# Tuning a helical minibinder against a Microbacterium DUF1508 protein

The starting design was a 93-residue helical minibinder that lay against its target by way of its second and third helices. That target was a DUF1508 domain-containing protein from an unclassified Microbacterium, possibly a single domain of it. All the structures and binding effects described here were computed, not measured.

Target sequence: MNKSDFDEVVRVERLGRWLARSEPSGATANKLCLFERAGTWYTVTTDERAGVIETTRRSYSNQSEALADAVEGLRFLRDVLSPGRGLDGA

Starting binder sequence: DNEDLERLAREIREVFRRLIREARRNFDDAEFLRKVGRIGDIFDDVYEKAMELLERGDDEEDRRRIRRLIGRLLFYVDFLEALLRRYRRRRRR

Here is the predicted structure of the unmutated complex.
């Protein structure tokens, strides 16, 4: 998945609410944080109090894999944290 | 190799099921339990996909997809465990 495709998916599926394009901070609550440091890509999820859920941290040697996993993580956060998902049944 | 992946997926599912039981046993917050239920539904869907690929897949692309699905199952376990730990601190002493 390239950056252009990722940006389109985020826009079309309205996943931007769940995305932070930065390292986690005290203001990043209920987000998937997607960032690069020294050529390595990372994702990590934050909780409702902006606490970092370290066990969800993942590293990627290339951007394409990071972006693909980020989309799945964003869809997960939307489906779990948004009202209305519980109406679909098992 | 597929036997190892299948064993791993089943072990992750056992851990996940224990977390679900713990959530239902120790909490009565309806909104929280609905969230737990949504996580469970997502887990089950991905688990079924992984098992279908394990039953039919024999090439490297299938194994790569299975490993990716297993990574997602681990992510759901880690997320649910963290969620339970934080709700415990907030709700019960």
């Amino acid at each position: 998945m390239n950056k252009s495709d990722f940006d389109e998916v985020v826009r079309v599926e309205r996943l931007g609410r769940w995305l932070a394009r930065s390292e986690p901070s005290g203001a990043t609550a209920n987000k998937l944080c997607l960032f690069e440091r020294a050529g390595t890509w990372y994702t990590v999820t934050t909780d409702e109090r902006a606490g970092v859920i370290e066990t969800t941290r993942r590293s990627y040697s290339n951007q394409s894999e990071a972006l693909a996993d980020a989309v799945e993580g964003l869809r997960f956060l939307r489906d779990v944290l948004s009202p209305g998902r519980g109406l679909d049944g098992a | 190799d597929n036997e190892d992946l299948e064993r791993l997926a089943r072990e992750i599912r056992e851990v996940f099921r224990r977390l679900i039981r713990e959530a239902r046993r120790n909490f009565d917050d309806a909104e929280f339990l609905r969230k737990v239920g949504r996580i469970g539904d997502i887990f089950d869907d991905v688990y079924e996909k992984a098992m279908e690929l394990l039953e039919r897949g024999d090439d490297e692309e299938d194994r790569r997809r299975i490993r990716r699905l297993i990574g997602r199952l681990l992510f759901y376990v880690d997320f649910l465990e963290a969620l339970l730990r934080r709700y415990r601190r907030r709700r019960r002493r």

From helix 2, the binder's Lys35, Arg38, Ile39 and Ile42 covered a hydrophobic stretch of target helix made of Phe76, Val80 and Leu81. From helix 3, its Phe75, Tyr76 and Phe79 also gathered around the target's Phe76, while Ala82 rested on the target's Ile53. Salt bridges ran along the same helix, joining the binder's Arg72, Asp78, Arg86 and Arg90 to the target's Glu72, Arg58, Asp47 and Glu48, respectively.

Each step was made on the best design so far and compared with it.

## Step 1: F79L

F79L, in helix 3, was predicted to diminish binding sharply. The binder's Phe79 had reached across the target's Thr45, Ile53, Phe76 and Leu77, and with leucine there the complex could not be modelled reliably. Leucine is hydrophobic too, so the loss probably reflects the missing reach and flat face of the ring. Phe79 stayed.

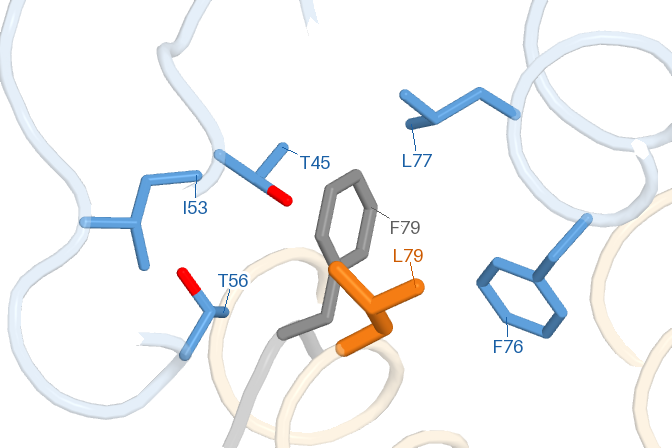
F79L is shown with the old side chain in gray, the new one in orange, and the target's Thr45, Ile53, Thr56, Phe76 and Leu77 in blue. These views use one predicted model apiece and draw its polar contacts as dashes; a bond that most other predictions lack is treated as absent in the text.

## Step 2: I39E

With I39E, in helix 2, the design was predicted to bind much more weakly. Isoleucine had sat against the target's Phe76 and Val80, whereas the variant found no convincing placement. A carboxylate on that greasy surface would presumably shed water with nothing to pair with. The mutation was dropped.

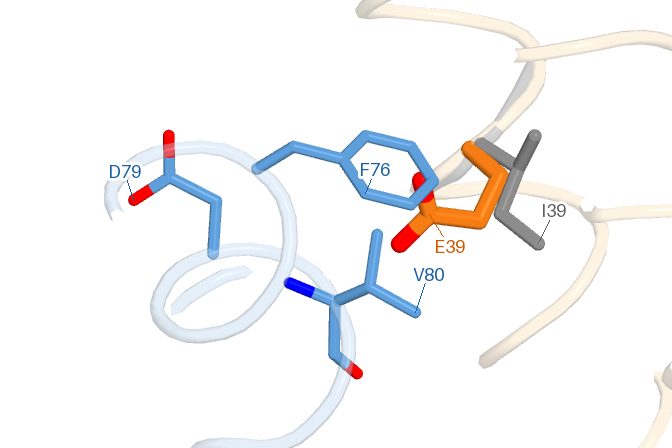
I39E, laid onto the earlier design's pose, is shown beside the target's Phe76, Asp79 and Val80.

## Step 3: D45K/G71M/A82L/R86E

D45K/G71M/A82L/R86E was predicted to be very harmful and was set aside. On the binder, Met71 packed against the target's Arg58 and hydrogen-bonded to it through the backbone, Leu82 added the target's Asp47 to the Ile53 contact, and position 45 stayed unengaged. Glu86 traded a salt bridge to the target's Asp47 for one to Arg49, but lay near the like-charged Glu48. The binder's Asp78 also lost its bridge to the target's Arg58. These charge changes may have outweighed the added packing, though no single mutation can be blamed.

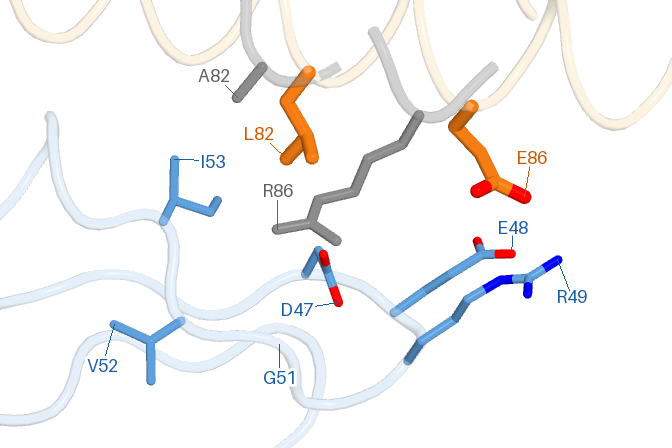
R86E and A82L are shown along the target's Asp47, Glu48, Arg49 and Ile53.

## Step 4: K35L

Predicted binding fell steeply with K35L. The binder's lysine had lain across the target's Val80 and Leu81, while leucine reached only Val80. Elsewhere, the binder's Tyr87 gained a hydrogen bond to the target's Glu48. Such modest changes do not explain so large a drop, and Lys35 was retained.

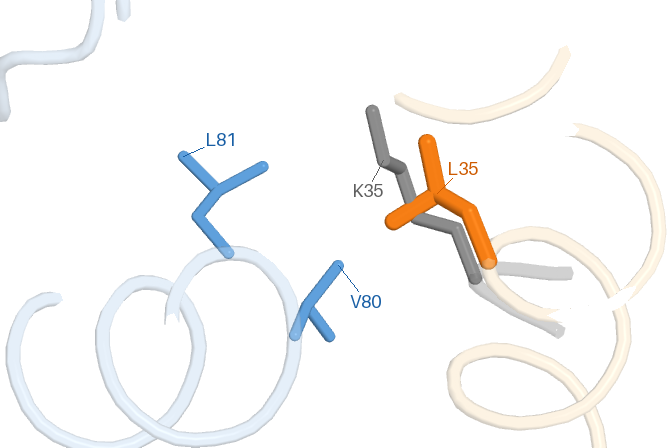
K35L is shown next to the target's Val80 and Leu81.

## Step 5: R68K/G71W/F75V/Y87K

The R68K/G71W/F75V/Y87K variant was predicted to bind more weakly and was not kept. The binder's Phe75 had packed on the target's Thr56 and Phe76, but valine only grazed Thr56 and Arg58. The new Trp71 leaned on the target's Arg58, and binder positions 68 and 87 remained peripheral. Losing the ring at 75 is a plausible cause, although it was not isolated here.

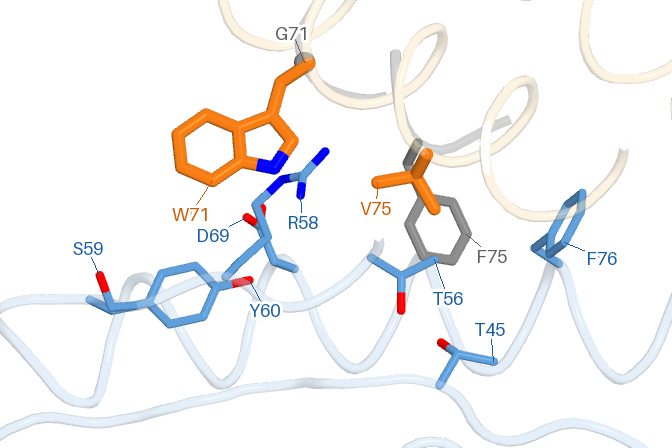
F75V and G71W are shown with target residues including Thr45, Thr56, Arg58 and Phe76.

## Step 6: A82E

A82E was predicted to be harmful. Like alanine, the binder's new glutamate touched the target's Ile53, but it also brought a negative charge close to the target's Asp47. Repulsion between the carboxylates is the likely cost, and Ala82 remained.

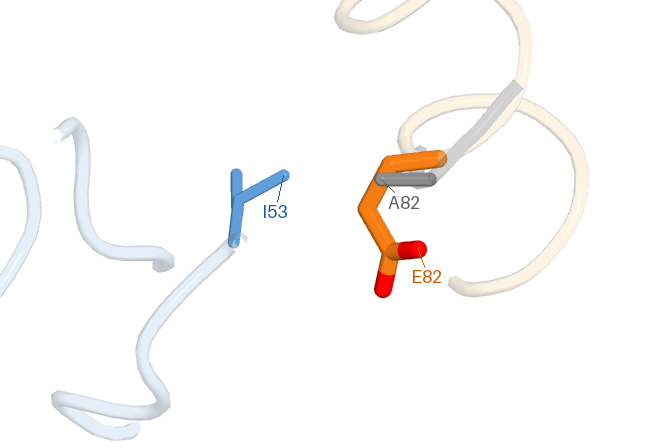
A82E is shown against the target's Ile53.

## Step 7: R68E/G71Q/L74E/Y76M

Together, R68E/G71Q/L74E/Y76M were predicted to diminish binding greatly. The binder's Glu68 and Glu74 lost their predecessors' light contacts with the target's Asp69 and Arg58, while Met76 still met the target's Phe76. Gln71 hydrogen-bonded to the target's Arg58, but the salt bridge from the binder's Asp78 disappeared. As in step 3, a new partner for that arginine may have displaced a better one. None of these mutations was kept.

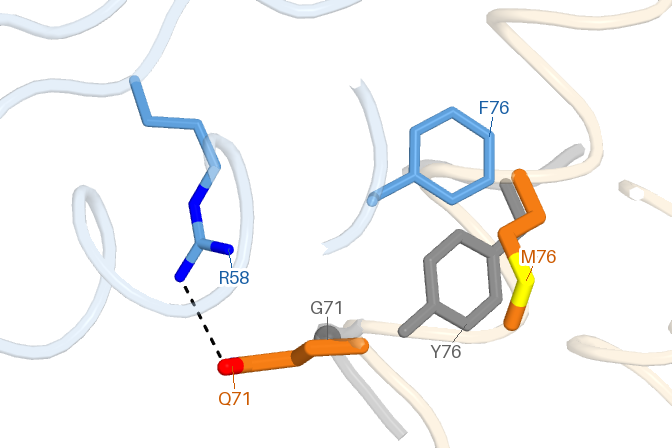
Y76M and G71Q are shown with the target's Phe76 and Arg58.

## Step 8: R38Y/D45E/F79M/R86I

R38Y/D45E/F79M/R86I gave a design predicted to bind far more weakly, and it was discarded. No dependable complex emerged. The binder had given up Arg38, which hydrogen-bonded to the backbone of the target's Val80, and Arg86, which paired with the target's Asp47; position 45 had made no lasting contact. The ring at 79 was also gone, and step 1 suggests that this alone could have been enough.

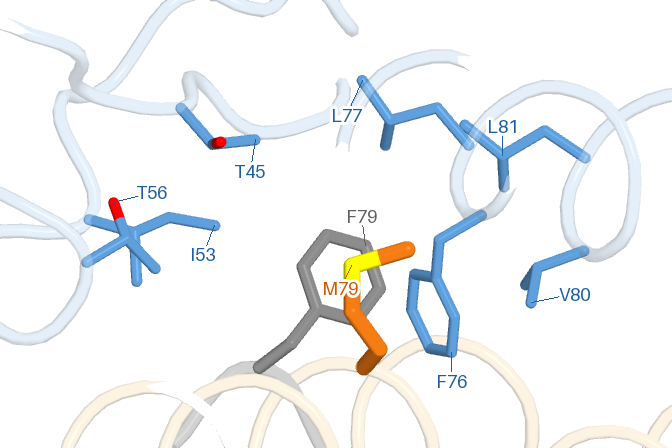
F79M is shown among target residues including Thr45, Ile53, Phe76 and Leu77.

## Step 9: D41E/R72Q/Y76R/A82S

For D41E/R72Q/Y76R/A82S the prediction was much weaker binding, so the set was left behind. The binder's Gln72 still touched the target's Glu72 but could not form a salt bridge. Arg76 and Ser82 kept their contacts with the target's Phe76 and Ile53, and Glu41 stayed clear. The binder's Phe75 picked up the target's Thr45, while its Arg38 lost the backbone hydrogen bond to the target's Val80. The lost polar links may have contributed, but the effects cannot be separated.

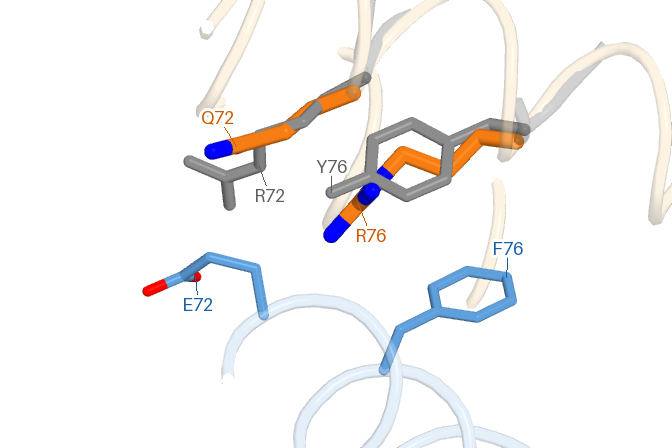
R72Q and Y76R are shown facing the target's Glu72 and Phe76.

## Step 10: I39F

I39F was predicted to be severely harmful. Where the binder's isoleucine had fitted against the target's Phe76 and Val80, phenylalanine left the model without a trustworthy binding arrangement. The ring was probably too bulky for the space between the helices, and it was not adopted.

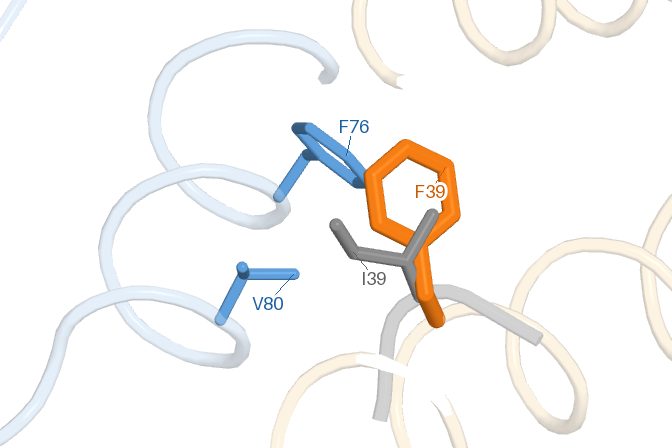
I39F is shown beside the target's Phe76 and Val80.

## Step 11: I39L

I39L was predicted to diminish binding heavily. The binder's leucine held the target's Phe76 but lost Val80, and far away the binder's Arg90 lost its salt bridge to the target's Glu48. Since the two side chains are the same size, shape is the suspect: leucine branches farther from the backbone and may have nudged the binder out of position. Ile39 stayed.

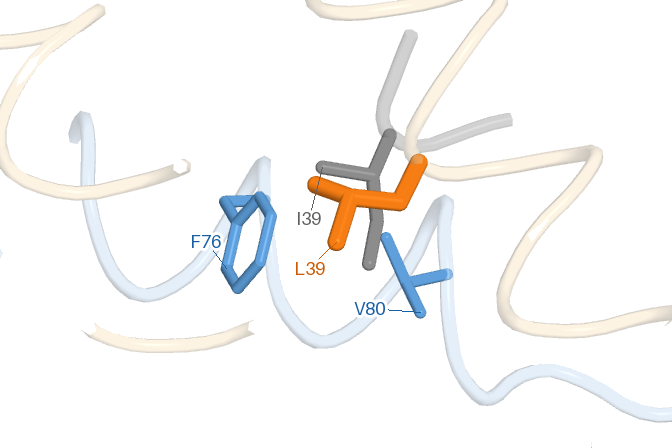
I39L is shown with the target's Phe76 and Val80.

## Step 12: F79Y

F79Y was predicted to boost binding, and this variant became the best design so far. The binder's tyrosine kept the packing on the target's Ile53, Phe76 and Leu77, though Thr45 slipped out of contact. Retaining the ring probably preserved the fit that leucine could not supply. The hydroxyl made no identified hydrogen bond to the target, so the contacts leave the gain itself unexplained.

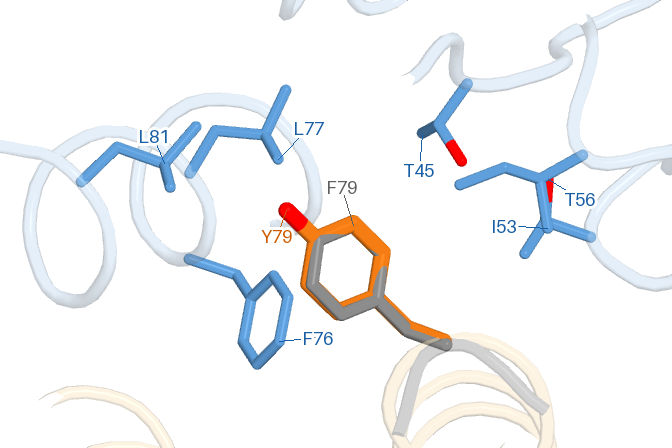
F79Y is shown among target residues including Thr45, Ile53, Phe76 and Leu77.

## Step 13: F75Q

Adding F75Q to the Tyr79 design was predicted to be harmful. The binder's Phe75 had been spanning the target's Thr45, Thr56 and Phe76. Glutamine instead hydrogen-bonded to the backbone of Thr56 and packed on Thr56 and Arg58. Elsewhere, the binder's Arg68 gained a salt bridge to the target's Asp69, but its Asp78 lost the one to Arg58 and its Arg38 stopped packing on Val80. The new polar contacts apparently could not replace the ring, echoing step 5, and Phe75 was kept.

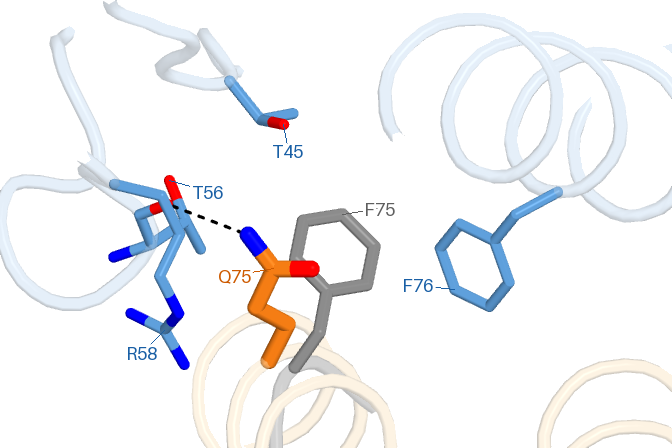
F75Q is shown with the target's Thr45, Thr56, Arg58 and Phe76.

## Step 14: D1S/K35I/A82H/R86T

With D1S/K35I/A82H/R86T, the design was predicted to bind more tightly, and all four mutations were carried forward. The binder's His82 kept the contact with the target's Ile53, and also packed against and hydrogen-bonded to Asp47, the residue glutamate had seemed to repel. Thr86 withdrew from the interface, giving up a salt bridge to the target's Asp47 but removing a positive charge from beside its Arg49.

The binder's Arg90 gained packing on the target's Glu48, Ile35 only brushed the target's Val80 and Leu81, and Ser1 made no lasting contact. Histidine taking over at Asp47 is an attractive explanation, but the credit belongs to the set.

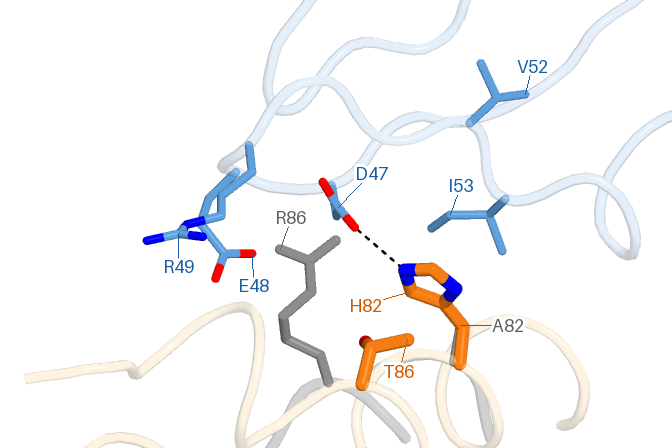
A82H and R86T are shown along the target's Asp47, Glu48, Arg49 and Ile53.

## Step 15: I42L/D78E/Y79D/R89V

I42L/D78E/Y79D/R89V was predicted to diminish binding drastically and was rejected. The model no longer settled on a credible complex. The binder's Ile42 had packed on the target's Phe76, Asp78 had engaged Thr55 and Arg58, and Arg89 had just grazed Arg49. The likeliest culprit was Y79D, which put a short, charged side chain where a ring had covered the target's Thr45, Ile53, Phe76 and Leu77, though it was not tested alone.

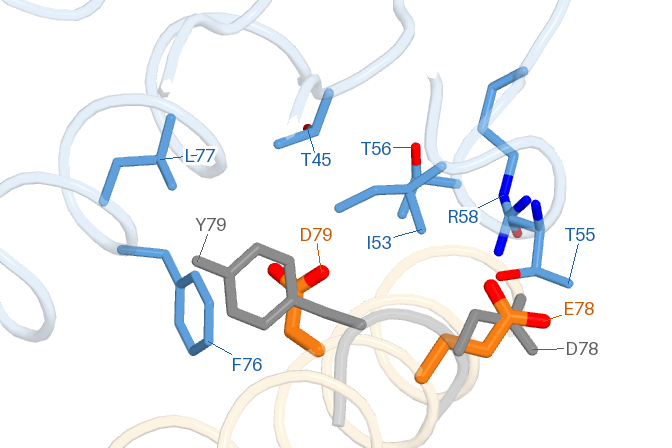
Y79D and D78E are shown with target residues including Ile53, Thr55, Arg58, Phe76 and Leu77.

## Step 16: Y76N

Y76N was predicted to be harmless, with no clear gain, so Tyr76 remained. The binder's asparagine still touched the target's Phe76, suggesting that this position does not need a ring. The salt bridge between the binder's Arg72 and the target's Glu72 vanished without evident cost, which cautions against blaming step 9 on that bridge alone.

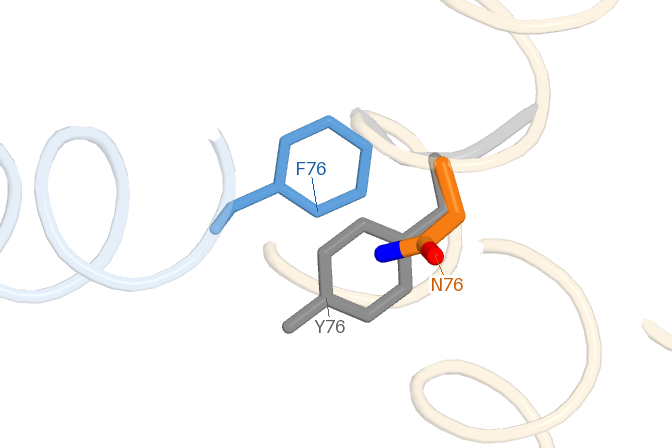
Y76N is shown next to the target's Phe76.

## Step 17: R90L

Predicted binding hardly moved with R90L. The binder's arginine had lain along the target's Asp47, Glu48 and Arg49 and formed a salt bridge to Glu48. Leucine kept the packing on Glu48 and Arg49 and made a backbone hydrogen bond to Arg49. The bridge thus seemed replaceable, perhaps because water weakens ion pairs at the edge of an interface. Arg90 was left in place.

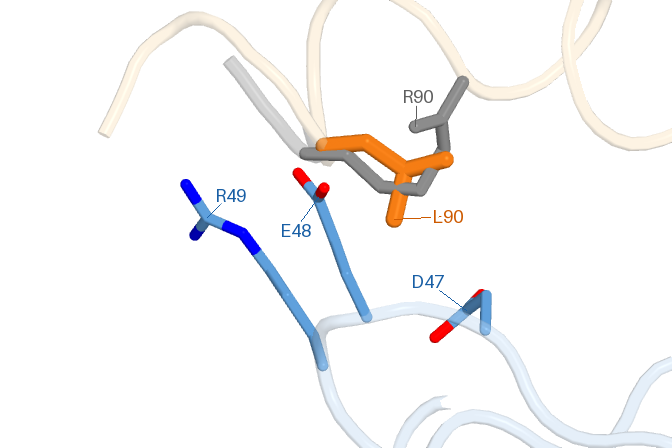
R90L is shown beside the target's Asp47, Glu48 and Arg49.

## Step 18: I35H/R38M/F75M/Y76D

The combination I35H/R38M/F75M/Y76D was predicted to be strongly harmful and was not taken up. The binder's Met38 moved to the target's Arg85, losing arginine's hydrogen bonds to the backbone of Val80 and Ser82. His35 packed on the target's Val80, Met75 left Thr45 and Thr56 for Gly73, and both Met75 and Asp76 touched the target's Phe76. The binder's Ile39 and Ile42, however, both lost that phenylalanine, with Ile42 shifting to the target's Asp79 and Val80. Helix 2 appears to have slid off its hydrophobic seat.

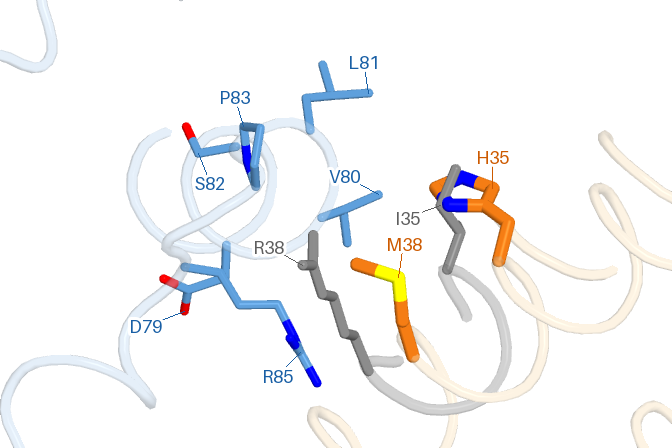
R38M and I35H are shown with target residues including Val80, Leu81, Ser82 and Arg85.

## Step 19: I39A

I39A was predicted to leave binding essentially unchanged, and Ile39 was retained. Alanine kept the target's Phe76 and lost Val80, while the binder's Ile35 settled onto the target's Leu81 and its Tyr79 let go of Thr45. Leucine had also lost Val80, so that contact alone cannot explain step 11. Position 39 may tolerate spare room better than an ill-fitting side chain, although alanine was tried in a later background than the other replacements.

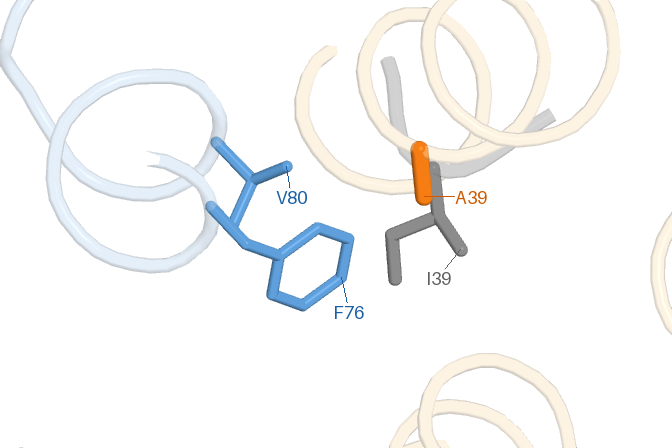
I39A is shown facing the target's Phe76 and Val80.

## The final design

The best design overall came from step 14 and carried D1S/K35I/F79Y/A82H/R86T. It was predicted to bind far more tightly than the starting design, with a confidently modelled interface.

Final binder sequence: SNEDLERLAREIREVFRRLIREARRNFDDAEFLRIVGRIGDIFDDVYEKAMELLERGDDEEDRRRIRRLIGRLLFYVDYLEHLLRTYRRRRRR

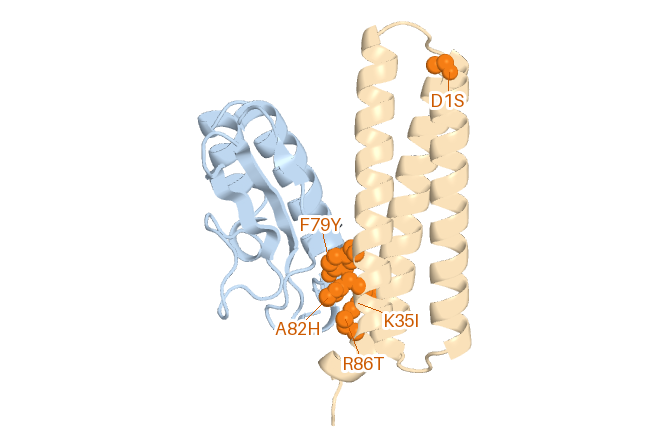
The whole final complex is shown with the target in pale blue, the binder in pale orange, and the side chains that differ from the start as orange spheres.

## What this target wants from a binder

The predictions favor a close-fitting hydrophobic core around the target's Phe76. Binder position 79 wants an aromatic ring that also reaches the target's Ile53 and Leu77, with tyrosine preferred to phenylalanine. Position 75 did best as phenylalanine, spanning the target's Thr45, Thr56 and Phe76. Position 39 suits isoleucine or alanine, and Ile42 sits beside it against the same target ring.

Around that core, the favored design has Arg38 hydrogen-bonding to the backbone of the target's Val80 and Ser82, Asp78 paired with the target's Arg58, and His82 hydrogen-bonding to the target's Asp47. None of these was tested alone, but every variant seen to lose the Arg58 bridge was predicted to bind more weakly. Binder positions 76 and 90 look more forgiving, accepting asparagine and leucine, respectively.

The predictions argue against removing the binder's rings at 75 or 79, placing glutamate, phenylalanine or leucine at 39, putting leucine at 35, or bringing an acid at 82 up against the target's Asp47.